# Side-chain replacements in a minibinder against an isochorismatase-like protein

The target was an isochorismatase-like domain-containing protein.

Target sequence: MPKVKRALLLIDVQQAFLHPQWGPRNNPHAEEEMLFVLNEWRRLGWEVIHIRHRSLHPESIFHSSKEGFRFKEGFDPIPGETVLEKGVNSAFIGTGLEEHLSHLGITEVVIAGLTTPHCISTSARMSGNLGFTTFVLSDATAAFDLVDPEGRTLDATLVHDVSLATLHGEFATVVKTTDYVRALFPDNSGASLQCPLP

Starting binder sequence: VDYDFLSDADALSFLYADIRDELRERAEEALAEARANGNDPDYLAAARKYSRESRILLKIYLRMLAEIAAR

The two are predicted to dock like this:
């Protein structure tokens, strides 16, 4: 068993991001990656923390009265999993997240969720600055097209890749989900995974 | 990875990850071929097939994890 104590931080995996207002998105399989890593954490008995964005503005798609507030299908917390609500981009502000992680002896934070340039970036930067060993799962997050101050559309993949580049090696290690998971089980033989079934 | 030293759940995780990665690579290749060939409908259909298979595989993976946990 590994001696490192890890938490999975699932940020803003909410129905609000299905609303048409966001426009085109990259990483169409991001939720599949999020489900993969979530269920790996669950089977290993490791700490899962759900961050949910909550707006107090009644017309916001993130207001608790709206369908957008709800977790996406497959992402409902189960007993024993922590749920924290935030009103800003950082998962650490106003949530008690740092104190919660420290109380549990967590030293490694693995981040997935939505969106790459905003809540993921802000939370990864803050996690790194607070001294946690921080991973961002590059294929378990996604960005949308953004409009710059000049009115030009920056496509979602560009926004995503640049956002991750600003994190990698400075605040976090950016890694694909399967690469992270495989690294948990060192390959002492160097052999490829082989299926024994016919 | 040596299956003889893995739990059933660990082996399932590696197997799921490997097959899923191949399906995604094939879907990406099919989309690239479609774009290179004027959005050829056969390549687009291949990409949709691989994406559908990936979603089915995820459901199978989750079901098998639940069955292992119930033992």
């Amino acid at each position: 068993m590994p001696k490192v104590k890890r938490a999975l931080l699932l940020i803003d995996v909410q129905q609000a991001f299905l609303h048409p207002q966001w426009g085109p998105r990259n990483n169409p399989h991001a939720e599949e990656e999020m489900l993969f890593v979530l269920n790996e954490w669950r089977r290993l008995g490791w700490e899962v923390i759900h961050i949910r964005h909550r707006s107090l503005h009644p017309e916001s798609i993130f207001h608790s009265s709206k369908e957008g507030f709800r977790f996406k299908e497959g992402f409902d917390p189960i007993p024993g999993e922590t749920v924290l609500e935030k009103g800003v981009n950082s998962a650490f502000i106003g949530t008690g997240l740092e104190e919660h992680l420290s109380h549990l002896g967590i030293t490694e934070v693995v981040i997935a969720g939505l969106t790459t340039p905003h809540c993921i970036s802000t939370s990864a930067r803050m996690s790194g600055n607070l001294g946690f060993t921080t991973f961002v799962l590059s294929d378990a997050t996604a960005a949308f097209d953004l409009v710059d101050p000049e009115g030009r559309t920056l496509d979602a993949t560009l926004v995503h890749d640049v956002s991750l580049a600003t994190l990698h090696g400075e605040f976090a290690t950016v890694v694909k989900t399967t690469d992270y998971v495989r690294a948990l089980f060192p390959d002492n033989s160097g052999a490829s995974l082989q299926c024994p079934l016919p | 990875v040596d299956y003889d030293f893995l739990s059933d759940a660990d082996a399932l995780s590696f197997l799921y990850a490997d097959i899923r990665d191949e399906l995604r690579e094939r879907a990406e290749e099919a989309l690239a071929e479609a774009r290179a060939n004027g959005n050829d409908p056969d390549y687009l259909a291949a990409a949709r097939k691989y994406s559908r298979e990936s979603r089915i595989l995820l459901k199978i993976y989750l079901r098998m994890l639940a069955e292992i946990a119930a033992r």

The structures and binding effects described here, however plausible, were computed and not measured.

1. Incorporating the replacement of valine 1 with tryptophan was predicted to reduce affinity relative to the starting binder, the initial working design. Val1 lay in the binder's N-terminal loop and had no lasting contact with the target. The Trp1 variant could not be placed reliably, so the contacts offered no explanation.

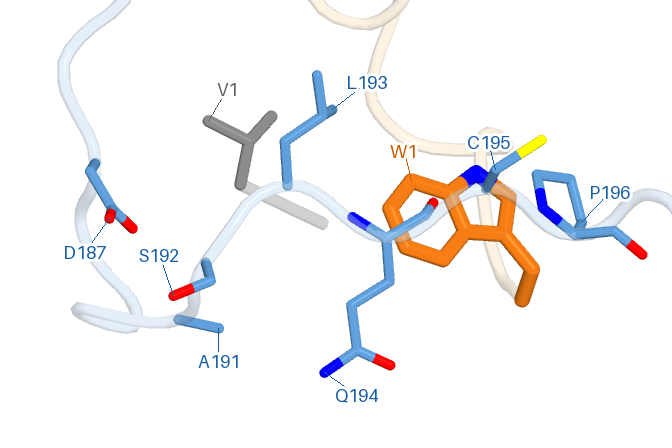
Valine 1 to tryptophan, overlaid on the earlier pose, with the old side chain gray, the new one orange, and target residues including Asp187, Leu193 and Cys195 blue. The close-ups each come from a single predicted structure, whose polar contacts are dashed; the description keeps to bonds found in a majority of the models.

2. When serine 13 was changed to lysine, predicted binding went down. Ser13, in the binder's first helix, had hydrogen-bonded to target Glu40 and Arg43, whereas the variant had no dependable binding mode. A small hydroxyl can serve both an acidic and a basic neighbor; a long, positive lysine may have crowded the site or repelled Arg43.

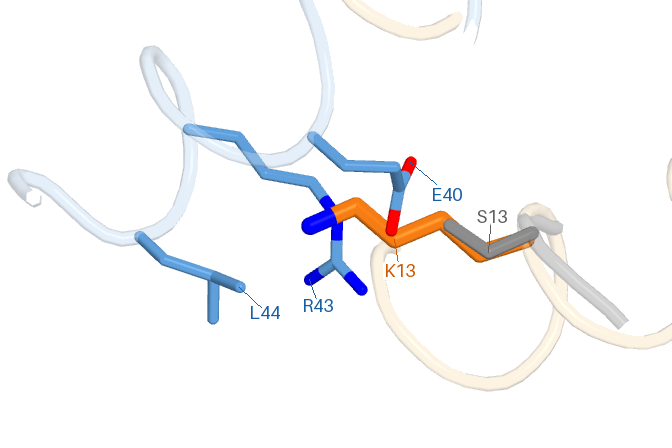
Serine 13 to lysine, overlaid on the earlier pose beside target Glu40, Arg43 and Leu44.

3. The computed affinity conferred by arginine 20 to leucine trailed that of the working design. Arg20, also in the binder's first helix, had formed a salt bridge with target Glu33. Leucine cannot pair with a carboxylate, which may explain why no well-defined complex emerged.

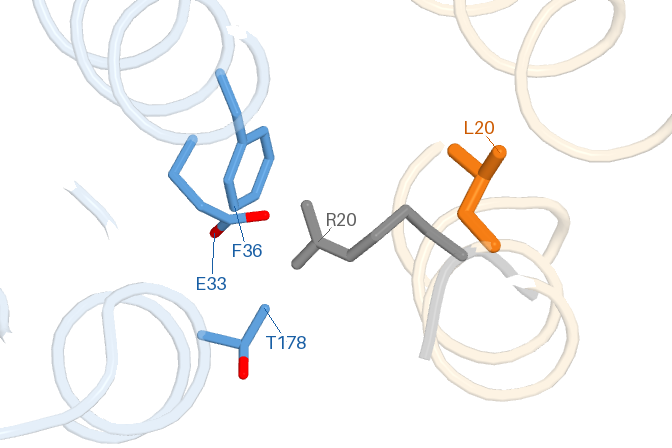
Arginine 20 to leucine, overlaid on the earlier pose beside target Glu33, Phe36 and Thr178.

4. According to the prediction, the arginine 20 to methionine variant bound the target worse than the working design. Its placement was again uncertain. Methionine retains much of arginine's length and flexibility but none of its charge, suggesting that reach alone was insufficient opposite target Glu33.

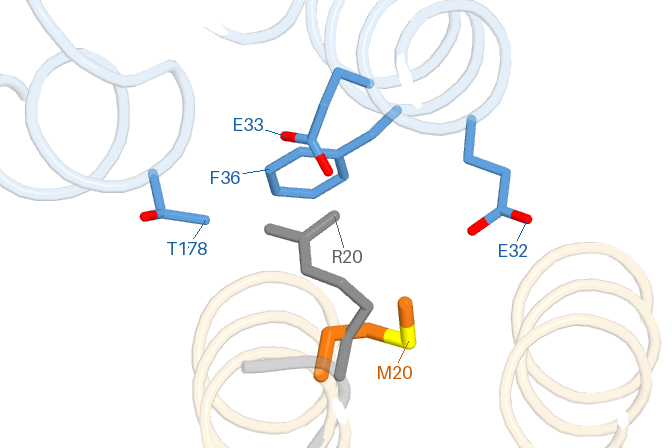
Arginine 20 to methionine, overlaid on the earlier pose beside target Glu32, Glu33, Phe36 and Thr178.

5. Relative to the working design, valine 1 to isoleucine made a poorer predicted binder. The replacement added only a methylene group at a loop position with no steady partner on the target, yet it left the binding mode unresolved. The contacts did not account for this.

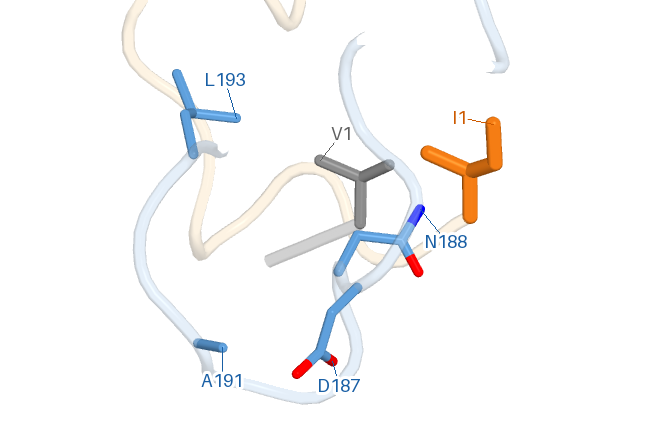
Valine 1 to isoleucine, with target Asp187, Asn188, Ala191 and Leu193.

6. With phenylalanine 5 to alanine introduced, the modelled affinity rose sharply. Neither side chain at this loop position made persistent contact with the target. The gains appeared along the binder's first helix, where the Ala17 backbone acquired a hydrogen bond to target Arg182, and Asp21 came to rest against target Thr178 and hydrogen-bonded to it. The benefit was presumably indirect, with removal of the bulky ring perhaps letting the helix settle more closely. This variant became the working design.

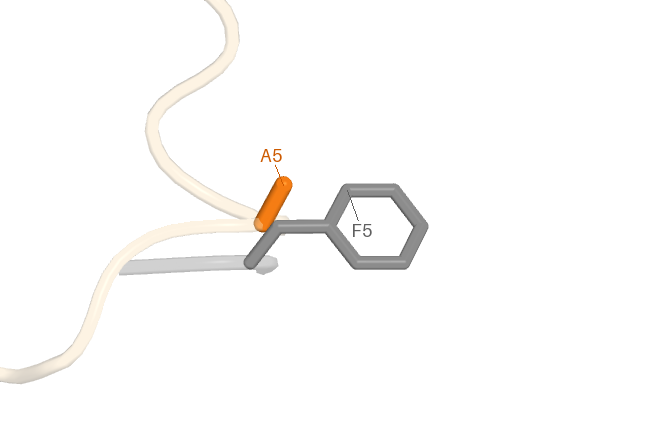
Phenylalanine 5 to alanine, with no target residue near enough to be drawn.

7. Incorporating arginine 20 to threonine was predicted to reduce affinity greatly. In the working design, binder Arg20 lay against target Glu32 and Glu33 and formed salt bridges with both. Short, neutral threonine gave no trustworthy pose. As with leucine and methionine, the likely cause was the loss of positive charge facing this acidic patch.

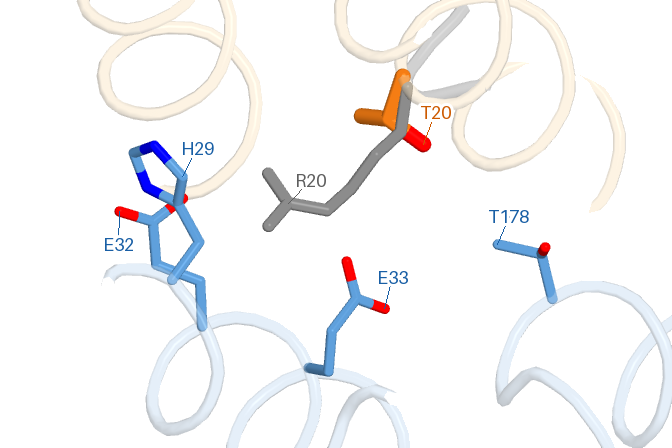
Arginine 20 to threonine, overlaid on the earlier pose beside target His29, Glu32, Glu33 and Thr178.

8. When aspartate 2 was changed to leucine, predicted binding went down steeply. Asp2, in the binder's terminal loop, had only grazed target Asn188, and the variant could not be positioned with confidence. The replacement traded a charge for a hydrophobic group, but so slight a contact did not explain so large a loss.

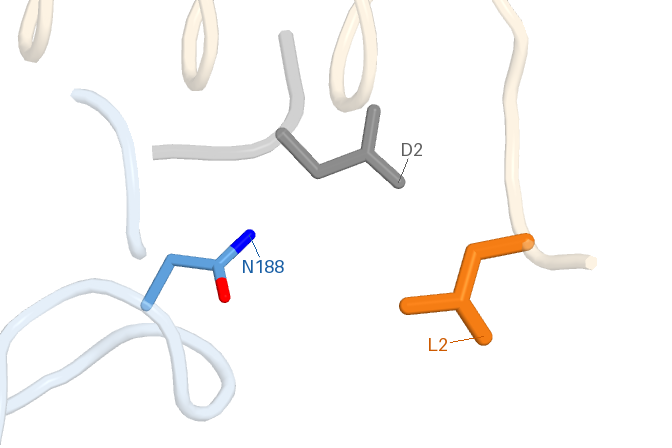
Aspartate 2 to leucine, overlaid on the earlier pose beside target Asn188.

9. The computed affinity conferred by alanine 9 to tryptophan fell far short of the working design's. Ala9, in the binder's first helix, had rested against target Arg43. Although an indole ring can stack on arginine, no reliable complex was obtained, and the ring may have been too large for a space that suited a methyl group.

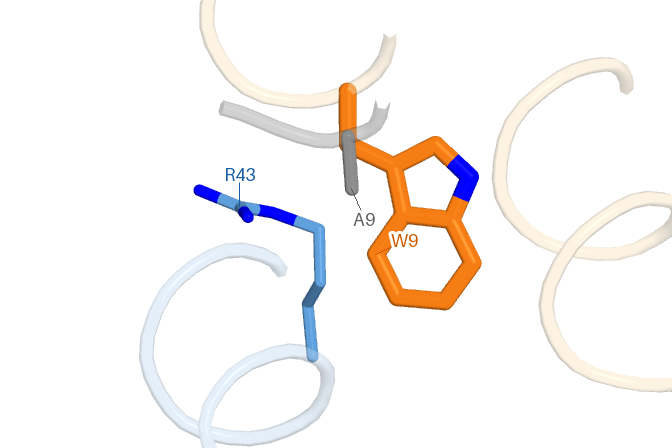
Alanine 9 to tryptophan, with target Arg43.

10. According to the prediction, the design combining aspartate 10 to glutamine with tyrosine 50 to threonine bound far worse than the working design. Binder Asp10 had formed a salt bridge with target Arg43 and leaned on Phe185; Gln10 instead met target Ala191. In the binder's second helix, Thr50 hydrogen-bonded to target His29, whereas Tyr50 had lacked a steady partner. The binder shifted, bringing its Ala27 against target His29 and its Leu31 against target Asn26 and Pro28. Meanwhile its Ala9 left target Arg43, and its Ser13 lost the hydrogen bonds to target Glu40 and Arg43. The new contacts apparently did not compensate for this disrupted polar network, although neither replacement was tested alone.

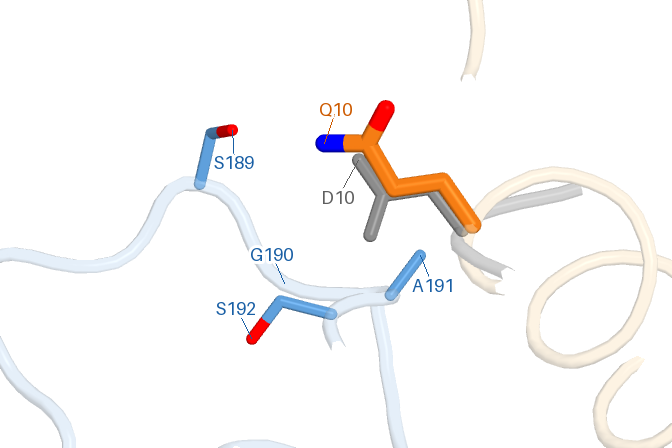
Aspartate 10 to glutamine, with the earlier binder overlaid on the new pose beside target Ser189, Gly190, Ala191 and Ser192.

11. Relative to the working design, aspartate 10 to asparagine together with aspartate 21 to leucine made a much poorer predicted binder. Binder Asp10 had paired with target Arg43, while binder Asp21, despite lying near the like charge of target Asp179, had paired with Arg182 and hydrogen-bonded to Thr178. The variant had no well-defined placement. Removing these carboxylates probably cost the first helix its electrostatic anchors, but their separate contributions were unknown.

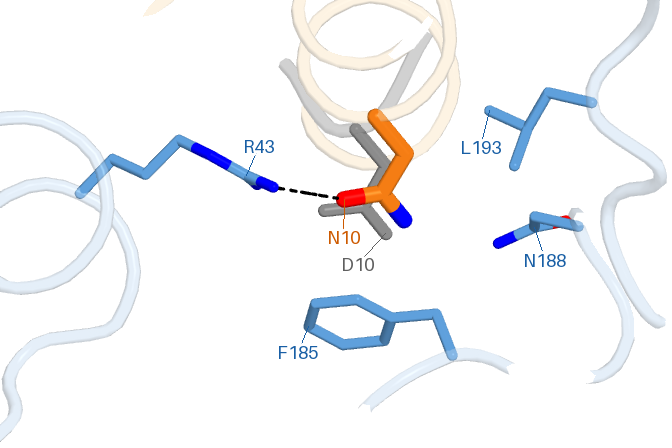
Aspartate 10 to asparagine, with target Arg43, Phe185, Asn188 and Leu193.

12. With alanine 17 to methionine introduced, the modelled affinity rose. The Ala17 side chain, in the binder's first helix, had reached only target Thr178. Met17 extended across target Phe36, Thr178, Val181 and Arg182 and kept the backbone hydrogen bond to Arg182. Its flexible, nonpolar chain appeared to fill space that alanine had left empty, outweighing the lost packing of binder Asp10 against target Phe185 and of binder Asp21 against target Thr178. Met17 joined Ala5 in the working design.

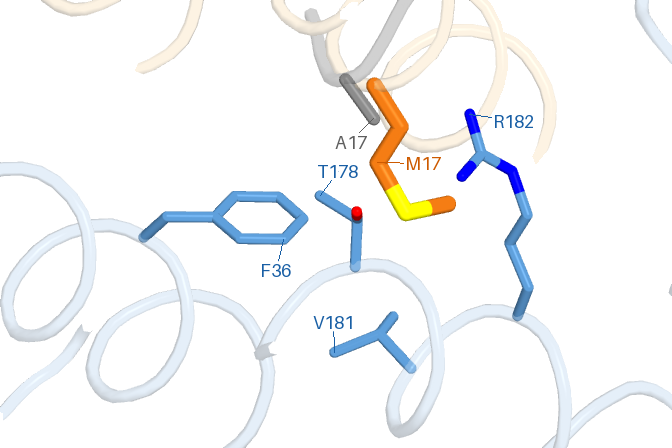
Alanine 17 to methionine, with target Phe36, Thr178, Val181 and Arg182.

13. Incorporating arginine 20 to lysine and leucine 65 to glutamine was predicted to boost affinity. Binder Lys20 preserved the salt bridge with target Glu33 but gave up arginine's hydrogen bond to target Thr178, consistent with charge being the main requirement there. In the binder's second helix, Leu65 had lain against target Asn39 and Arg43, whereas Gln65 merely brushed these residues and Glu40. Binder Asp10 and Asp21 recovered their packing, and binder Leu58 gained contact with target Phe36. Glutamine may have suited its polar surroundings better, but the gain could not be assigned to either replacement. Both were carried forward.

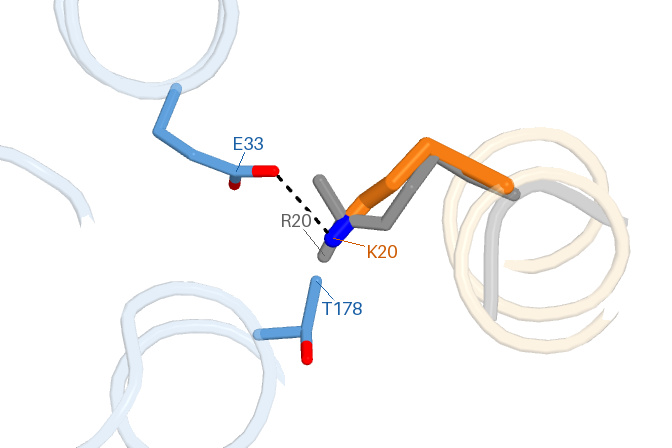
Arginine 20 to lysine, with target Glu33 and Thr178.

14. When methionine 17 was changed to tryptophan, predicted binding went far down. Binder Met17 had fitted among target Phe36, Thr178, Val181 and Arg182, while the Trp17 variant found no convincing arrangement. Taken with the alanine result, this suggested a site with room for a pliable chain but not for a broad, rigid ring system.

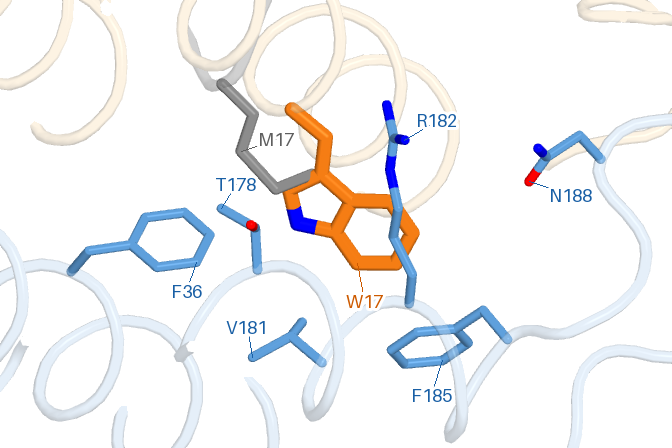
Methionine 17 to tryptophan, with target residues including Phe36, Thr178, Val181 and Arg182.

15. The computed affinity conferred by alanine 9 to leucine plus phenylalanine 14 to tyrosine trailed that of the working design. In the binder's first helix, Leu9 still touched target Arg43, while Tyr14 kept phenylalanine's contact with target Phe185 but not that with Arg182. Binder Gln65 settled against target Asn39 and Arg43 and hydrogen-bonded to Glu40. However, binder Leu58 parted from target Phe36, and binder Tyr61 lost its packing and hydrogen bond with target Asn39. Added bulk at either position may have altered how the helices sat.

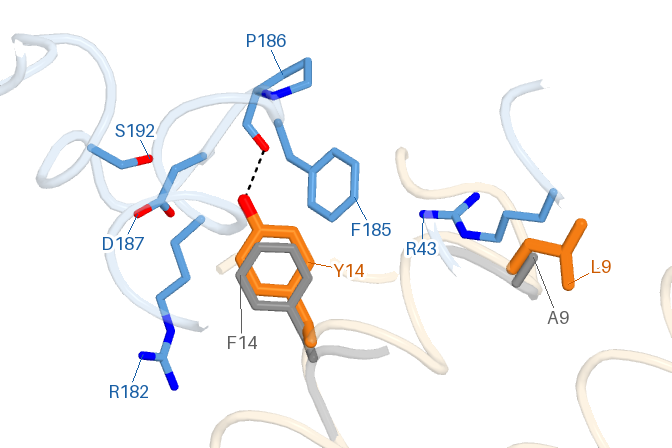
Phenylalanine 14 to tyrosine and alanine 9 to leucine, with target residues including Arg43, Arg182 and Phe185.

The best design overall was design 13, which was predicted to bind far better than the start and gave a confidently modelled interface. It carried phenylalanine 5 to alanine, alanine 17 to methionine, arginine 20 to lysine and leucine 65 to glutamine.

Final binder sequence: VDYDALSDADALSFLYMDIKDELRERAEEALAEARANGNDPDYLAAARKYSRESRILLKIYLRMQAEIAAR

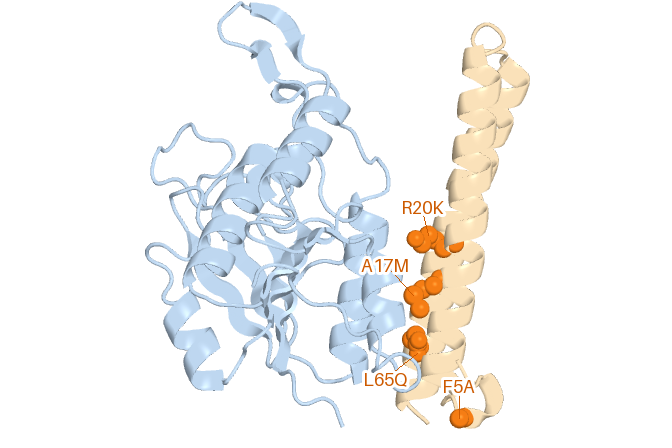
The whole final complex, with the target pale blue, the binder pale orange, and side chains that differ from the start as orange spheres.

The predictions favored a first helix that matched the target's charges. Binder Asp10 faced target Arg43, binder Asp18 and Asp21 faced target Arg182, and binder Lys20 and Arg24 met the acidic patch of target Glu32 and Glu33. A small hydroxyl at position 13 linked target Glu40 and Arg43. Among these polar anchors lay the nonpolar contacts: a flexible methionine at position 17 reached target Phe36 and Val181, and aromatic rings at positions 14 and 16 met target Phe185 and Phe36, respectively.

The second helix was less thoroughly tested. Its Ser51 and Ser54 hydrogen-bonded to target His29 and Glu32, and its Leu58, Tyr61 and Leu62 covered the target helix around Phe36 and Asn39. Away from the interface, alanine was preferred to phenylalanine at binder position 5.

The predictions disfavored uncharged residues at binder position 20, lysine at 13, tryptophan at 9 or 17 and, for unclear reasons, the hydrophobic replacements tried at 1 and 2. Neutralizing Asp10 or Asp21 and placing tyrosine at 14 also appeared unfavorable, although that evidence came only from paired replacements.